The target is a putative two-component response regulator from Fulvivirga. The site considered here spans helix, strand and loop, and offers a stretch of largely hydrophobic side chains interspersed with basic ones.

The target sequence is: MKRKKLLIIHKDDSTRREMHNILSHFDFDLVYADDALHGLYAAKSASPDLIISEVNVAILNGLEMCQMIRNDKEIRGIPMILLHNELDLEYIRKAKLIEVNAFLIKPYLDNSLIYAIKSALHEDDLHINKNRRPLRYEDCKVPVLSKVQYA

The starting design, a minibinder of 68 residues, is: STEEKEKEIMEQFETLKAQHEEEVKRAREEFKAKGPDDTYKEKLKKIYRFFHLQQNILVLQLFSLPNQ

The predicted pose of the binder on its target:
């Protein structure tokens, strides 16, 4: 069975590290891009099986990038998951119109991300990376409080 | 209609957000009154975890509505 390739398009390093921590437990080929332009290029050159992107990325927003992907005959079929920092009805409506496969609010539970990935890939089970230990609940915790400062 | 359902879900979100803000405010007031202790971080983690879980439930509901 061929490894699934995931393209992860992020703005900041915390999203990259979080994705790496969760997804490295599974047998994926992970490709990262740090803006929408590199993301579009990687979508064409690497032919990923799934794209996971923040809405807020540099150069273009992630919705505009998703629309460009859907307009490109070579890559329009790639499933996409969008991540955003807040519930925004207009963004959800736009994501639905351009046939994004899932939309998640950060921080999300690790299981929510895994479920979205399984659904988008049409896979009942994900293959475990045999060079990593299985995920534990403690490894899957969302570090919400490390990002919030309240006076 | 889809629009009516969207409105209902957004009203639920506004209620959730208001409740979340009040819980955070109350937790901050307890921290100021009692000073730092080990439970404050855990209390905030639980408050934010609940809020984000509920938010994603509402997003899933919105995402599953028909396009119109």
């Amino acid at each position: 069975m061929k490894r699934k390739k995931l393209l992860i398009i992020h703005k900041d390093d915390s999203t990259r590290r979080e994705m790496h921590n969760i997804l490295s437990h599974f047998d994926f080929d992970l490709v990262y891009a740090d803006d929408a332009l590199h993301g579009l290029y990687a979508a064409k050159s690497a032919s990923p099986d799934l794209i996971i992107s923040e809405v807020n990325v540099a150069i273009l927003n992630g919705l505009e990038m998703c629309q460009m992907i859907r307009n490109d005959k070579e890559i329009r079929g790639i499933p996409m998951i969008l991540l955003h920092n807040e519930l925004d009805l207009e963004y959800i409506r736009k994501a639905k119109l351009i046939e994004v496969n899932a939309f998640l609010i950060k921080p999300y539970l690790d299981n929510s991300l895994i479920y979205a990935i399984k659904s988008a890939l049409h896979e009942d089970d994900l293959h475990i990376n045999k060079n990593r230990r299985p995920l534990r609940y403690e490894d899957c915790k969302v570090p919400v409080l490390s990002k919030v400062q309240y006076a | 209609s889809t629009e009516e359902k969207e409105k209902e879900i957004m009203e639920q979100f506004e209620t959730l957000k208001a409740q979340h803000e009040e819980e955070v405010k109350r937790a901050r007031e307890e921290f100021k009154a009692k000073g730092p202790d080990d439970t404050y971080k855990e209390k905030l983690k639980k408050i934010y975890r609940f809020f984000h879980l509920q938010q994603n439930i509402l997003v899933l509901q919105l995402f599953s509505l028909p396009n119109q």

The binder has two helices and a short C-terminal loop. At the outset, its first helix meets target Leu87, Leu89 and Arg93, its second runs past target Pro107, Ile105, Phe103 and Ile92, and the loop lies against target Lys96 and Leu97. All structures and outcomes described here are computed, and none has been measured in the laboratory. Each mutant is made from, and compared with, the baseline, meaning the best design up to that point. Substitutions always refer to the binder.

The first mutant, Leu62→Glu, replaces a second-helix residue that rests against target Leu87, Leu89 and Ile92 and makes a backbone hydrogen bond to target Lys96. It scores below the baseline. No reliable binding arrangement is predicted, so there are no new contacts to describe. A likely cause is the cost of burying a carboxylate among aliphatic side chains, which cannot replace the water it loses.

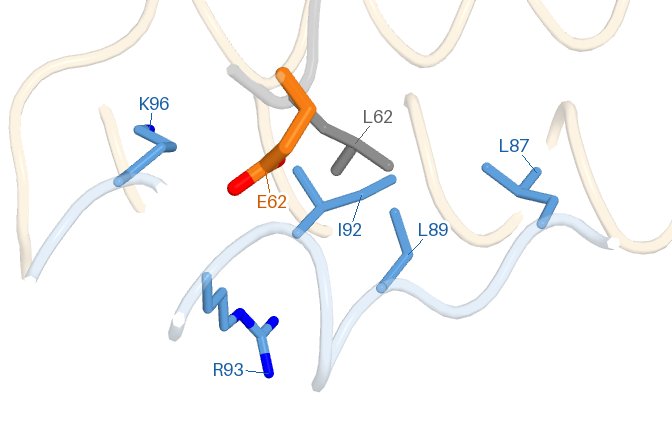
Leu62→Glu beside target Leu87, Leu89, Ile92, Arg93 and Lys96, with the old side chain in gray, the new one in orange and target residues in blue. Here and below, any dashes link polar atoms that lie close in one sampled model; a bond that most other predictions lack is treated as absent in the text.

Thr2→Val alters the start of the first helix, where the threonine has no consistent contact with the target. This mutant scores about level with the baseline and is not kept. The binder settles somewhat differently, but valine finds no partner either, which suggests that exchanging a hydroxyl for a methyl matters little so far from the interface.

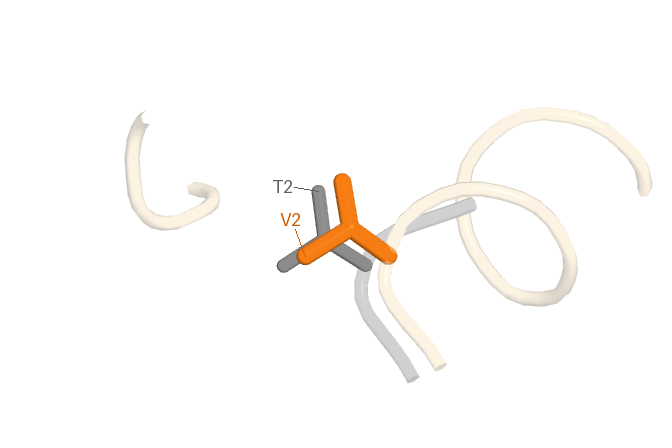
Thr2→Val, with no target residue near enough to be drawn.

Leu62→Phe puts an aromatic ring in place of the leucine that touches target Leu87, Leu89 and Ile92. The result falls below the baseline, and the binder cannot be placed on the target with confidence. Since both glutamate and phenylalanine do worse here, hydrophobicity alone seems insufficient, and the patch probably suits the size and branched shape of leucine.

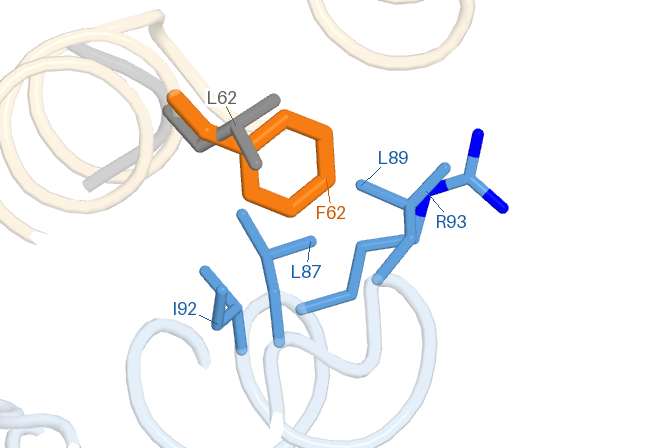
Leu62→Phe, laid onto the earlier design's pose, with target Leu87, Leu89, Ile92 and Arg93.

In the first helix, Glu6→Ile replaces a glutamate that leans on target Leu89 and forms a salt bridge with target Arg93. The mutant scores below the baseline, with no dependable model of the complex. Isoleucine could in principle keep a nonpolar contact with the leucine, but it cannot pair with an arginine, so the missing salt bridge is a plausible explanation.

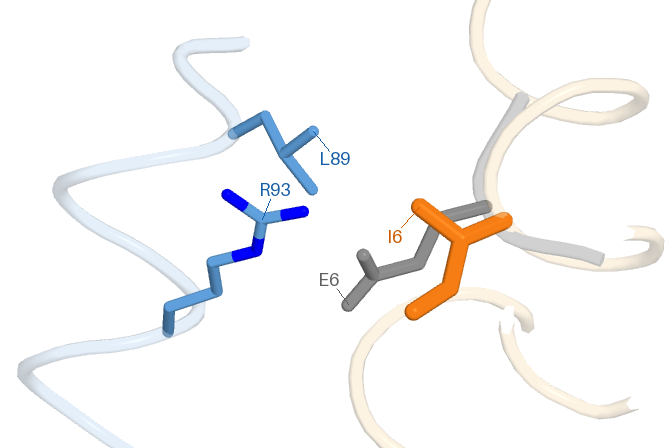
Glu6→Ile, superimposed on the earlier design's pose, with target Leu89 and Arg93.

Leu44→Trp enlarges a second-helix residue that only grazes Leu145, near the target's C-terminus. The outcome is essentially unchanged, and the baseline stays. The tryptophan lies against target Tyr150, while binder Arg49 picks up a contact with target Leu109. These additions may be too peripheral to matter, and they show that extra contacts in a model need not make a better design.

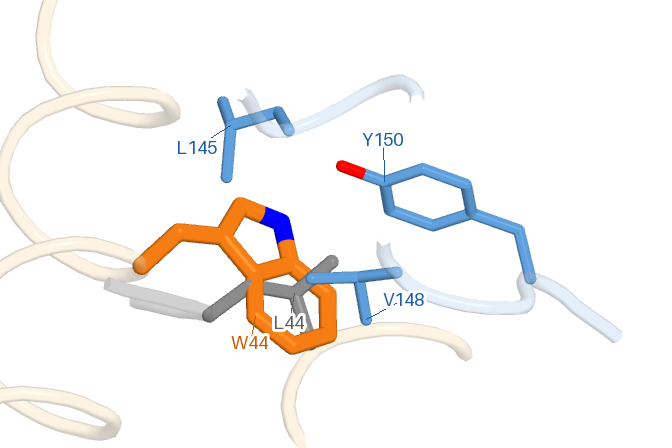
Leu44→Trp with target Leu145, Val148 and Tyr150.

Leu65→Phe lies in the binder's C-terminal loop, where the leucine makes a backbone hydrogen bond to target Lys96. This mutant comes in below the baseline, and its position on the target is uncertain. Phenylalanine has the same backbone groups as leucine, so that bond does not by itself account for the result.

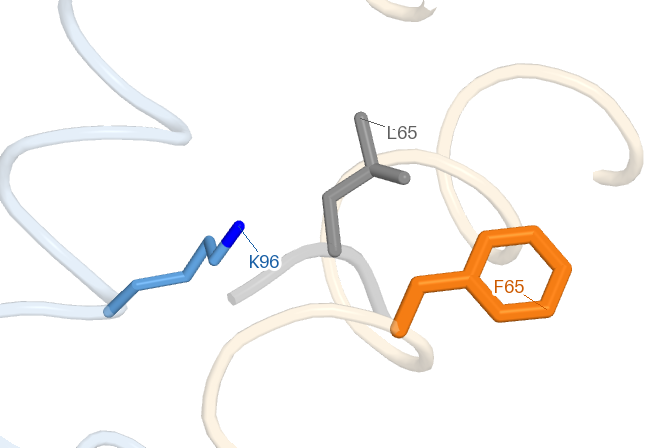
Leu65→Phe, laid onto the earlier design's pose, with target Lys96.

Met10→Thr changes a first-helix residue that sits against target Leu87 and Leu89. It scores below the baseline and yields no trustworthy bound structure. Threonine is shorter and more polar than methionine and probably cannot cover those leucines as well. Its β-branched side chain is also less favorable within a helix, which may contribute.

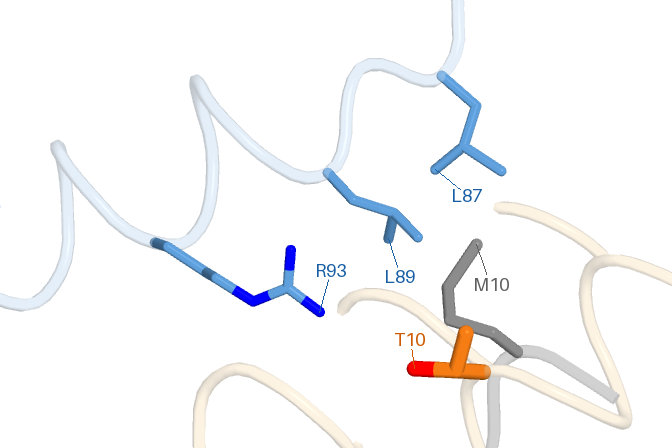
Met10→Thr with target Leu87, Leu89 and Arg93.

Leu65→Asn places a polar amide at the loop position whose backbone bonds to target Lys96. The baseline scores above this mutant, for which no clear binding mode emerges. Asparagine roughly resembles leucine in outline, so the leucine's nonpolar character or its backbone preferences may matter in addition to its shape.

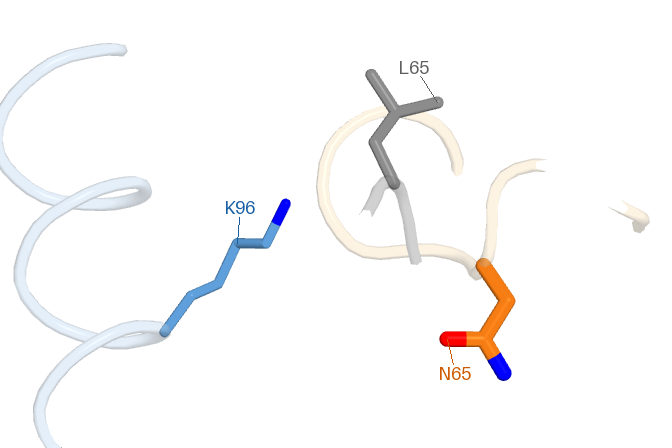
Leu65→Asn, superimposed on the earlier design's pose, with target Lys96.

Leu65→Arg gives the same position, next to target Lys96, a long and positively charged side chain. It too scores below the baseline and leaves the complex poorly defined. Repulsion from the lysine is conceivable, but would not explain the phenylalanine and asparagine results. An inference that fits all three is that leucine helps hold the end of the second helix and the loop in a shape suited to the target.

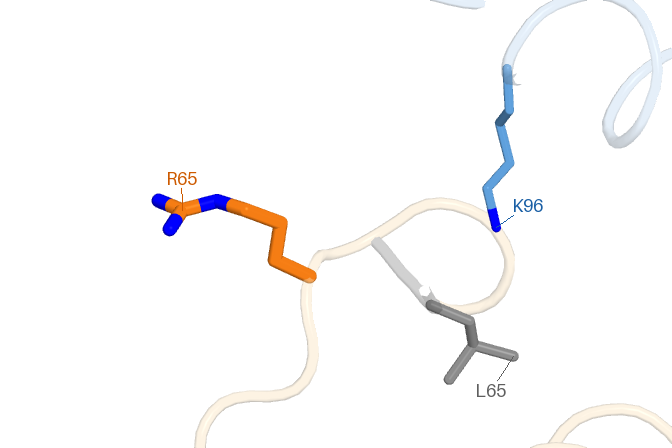
Leu65→Arg, laid onto the earlier design's pose, with target Lys96.

Arg49→Asp reverses the charge of a second-helix residue that has no persistent target contact in the baseline, which is still the starting design. The mutant scores above it and becomes the new baseline. Aspartate makes no steady contact either, but the binder repositions and its Phe50 meets target Leu145. The contacts at position 49 do not explain the gain. One possibility is that a less positive binder surface is more compatible with the target's many basic residues.

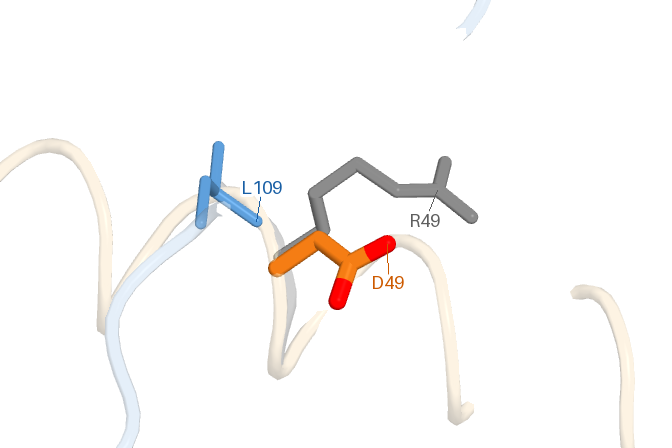
Arg49→Asp with target Leu109, the old binder being laid onto the new pose.

On this Asp49 background, Phe63→Leu trims a residue at the end of the second helix that contacts target Ala95, Lys96, Val100, Asn101, Ala102 and Phe103. The substitution lifts the design above the baseline and is carried forward. Leucine retains only target Ala95, Lys96 and Ala102. As the binder shifts, its Asp49 reaches target Leu109, its Phe50 leaves target Leu145, and its Leu62 loses the backbone hydrogen bond to target Lys96. The smaller side chain may let the helix seat better as a whole, even though it touches less of the target itself.

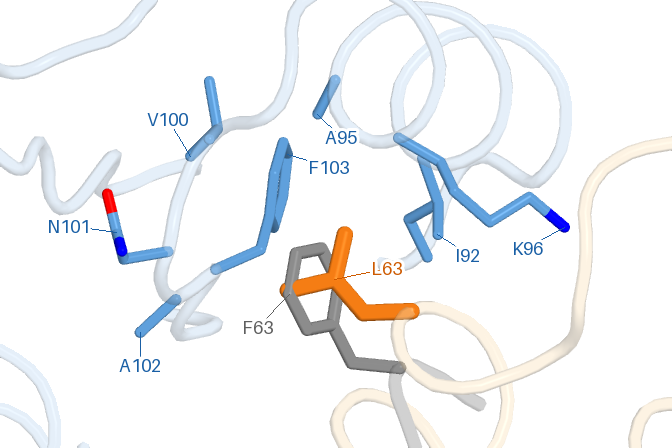
Phe63→Leu among target Ile92, Ala95, Lys96, Val100, Asn101, Ala102 and Phe103.

Pro66→Asn replaces a loop proline that makes only glancing contact with target Lys96. The mutant scores far below the baseline. Asparagine brushes the same lysine just as lightly, but the binder moves and its Met10 loses contact with target Leu89. Because proline restricts backbone rotation, its role is probably conformational, and loosening the loop could disturb parts of the interface well away from the substitution.

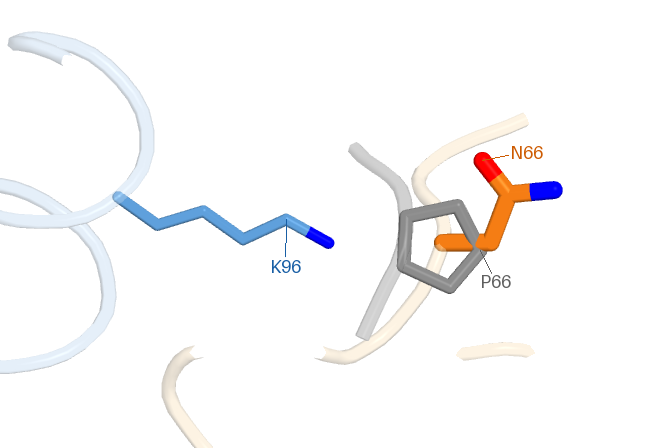
Pro66→Asn with target Lys96.

One residue along, Asn67→Ile exchanges a polar side chain lying against target Lys96 for a hydrophobic one. The two designs score about alike, so asparagine is retained. In a shifted pose, isoleucine touches both Lys96 and Leu97 of the target. So near the end of the binder chain, the added contact may be too exposed or mobile to contribute much.

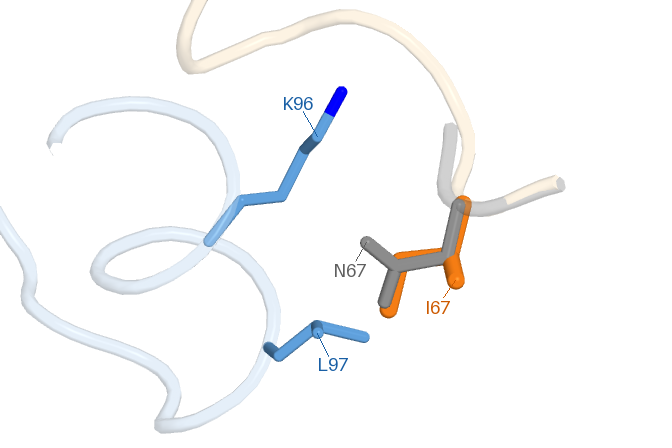
Asn67→Ile with target Lys96 and Leu97, the old binder being superimposed on the new pose.

Gln55→Arg concerns a second-helix glutamine that, in the current baseline, rests on target Ile105. This mutant scores above the baseline and replaces it, adding Arg55 to Asp49 and Leu63. The pose adjusts, and arginine keeps the Ile105 contact while forming hydrogen bonds to the backbone of target Lys106 and Pro107. Its aliphatic stem can lie along a nonpolar surface as its guanidinium group donates to carbonyl oxygens beyond, a combination that probably underlies the gain.

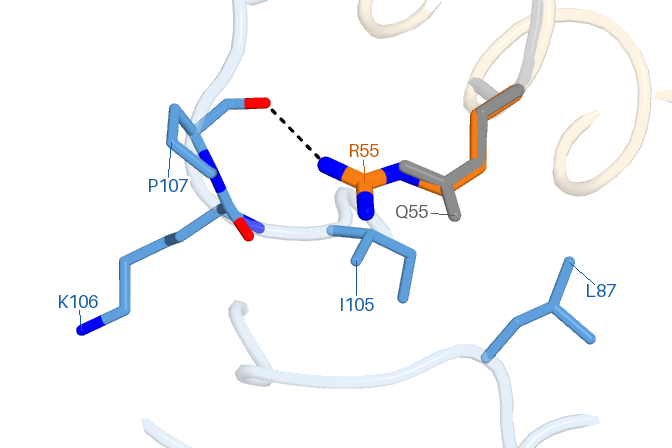
Gln55→Arg with target Leu87, Ile105, Lys106 and Pro107, the old binder being laid onto the new pose.

Gln54→His alters the neighboring glutamine, which has no stable partner on the target. It scores on a par with the baseline and is not adopted. Histidine likewise makes no lasting contact. Successive helical residues point about a hundred degrees apart, so this position probably faces away from the surface that binder Arg55 engages.

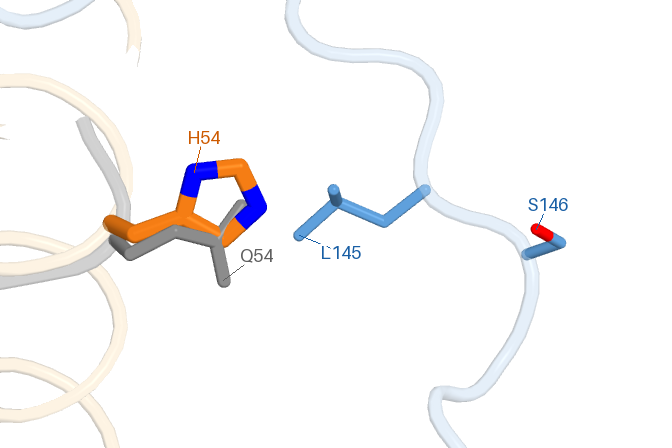
Gln54→His with target Leu145 and Ser146.

Asn56→Gln adds a methylene group to a second-helix residue that touches target Leu104 and Ile105 and hydrogen bonds to the backbone of the latter. The mutant drops below the baseline. Glutamine bonds to the backbone of both target Phe103 and Ile105 and still touches Leu104, but the binder is displaced and the packing against Ile105 is lost. The shorter asparagine appears to allow hydrogen bonding and close packing together, which the added bond does not make up for.

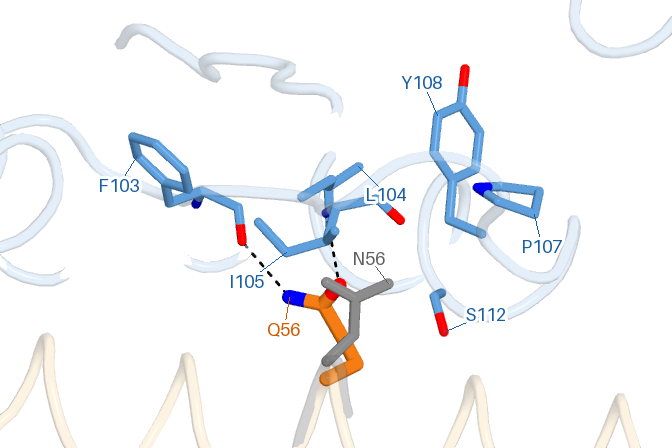
Asn56→Gln with target Phe103, Leu104, Ile105, Pro107, Tyr108 and Ser112.

Gln12→Lys introduces a positive charge at a first-helix position with no regular target contact. There is no appreciable difference from the baseline, which is kept. Lysine also stays clear of the target, as would be expected if the position faces solvent and accepts either long polar side chain.

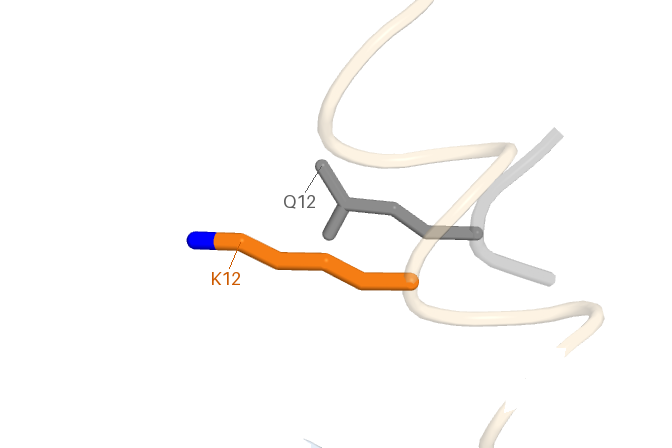
Gln12→Lys, with no target residue close enough to appear.

The best design overall is Arg49→Asp/Gln55→Arg/Phe63→Leu. It scores far above the starting design, and its interface is predicted with confidence.

Its sequence is: STEEKEKEIMEQFETLKAQHEEEVKRAREEFKAKGPDDTYKEKLKKIYDFFHLQRNILVLQLLSLPNQ

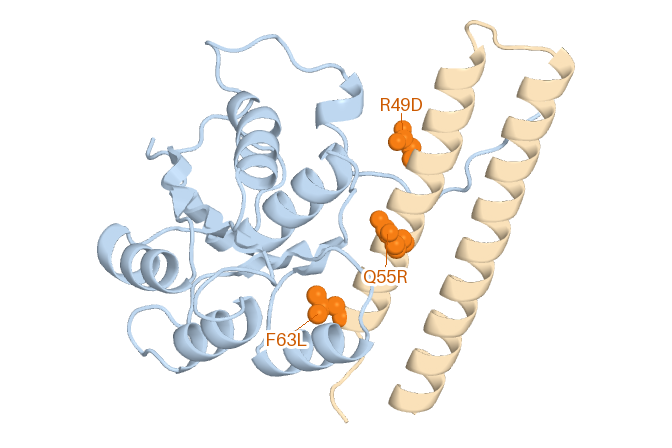
The whole final complex, with the target in pale blue, the binder in pale orange and the side chains that differ from the start as orange spheres.

Taken together, the predictions favor a binder that covers this target's hydrophobic surface with nonpolar side chains of well-matched size. Binder Leu62 lies on target Leu89 and Ile92, and binder Leu63 on target Ala95, Lys96 and Ala102, with leucine preferred to phenylalanine at both positions. Binder Met10, against target Leu87, is preferred to threonine. The modelled interface also includes binder Val59 among target Leu87, Ile92, Phe103 and Ile105, and binder Phe13, His52 and Leu53 against target Leu87, Pro107 and Leu109, respectively, although these positions are untested by substitution.

Around that surface, the predictions favor polar side chains with the appropriate reach. Binder Glu6 forms salt bridges with target Arg93 and Lys96, the long Arg55 reaches the target backbone at Lys106 and Pro107, and the short Asn56 bonds to it at Ile105. Aspartate is preferred to arginine at binder position 49, for reasons that remain uncertain. In the binder's loop, Leu65 and Pro66 are best retained, probably for the shape they impose. The changes to avoid, on this computed evidence, are a carboxylate or a phenyl ring at binder position 62, loss of the acid at 6, a short polar residue at 10, a longer amide at 56 and, above all, loss of the proline at 66. The substitutions tried at binder positions 2, 12, 44, 54 and 67 make little predicted difference.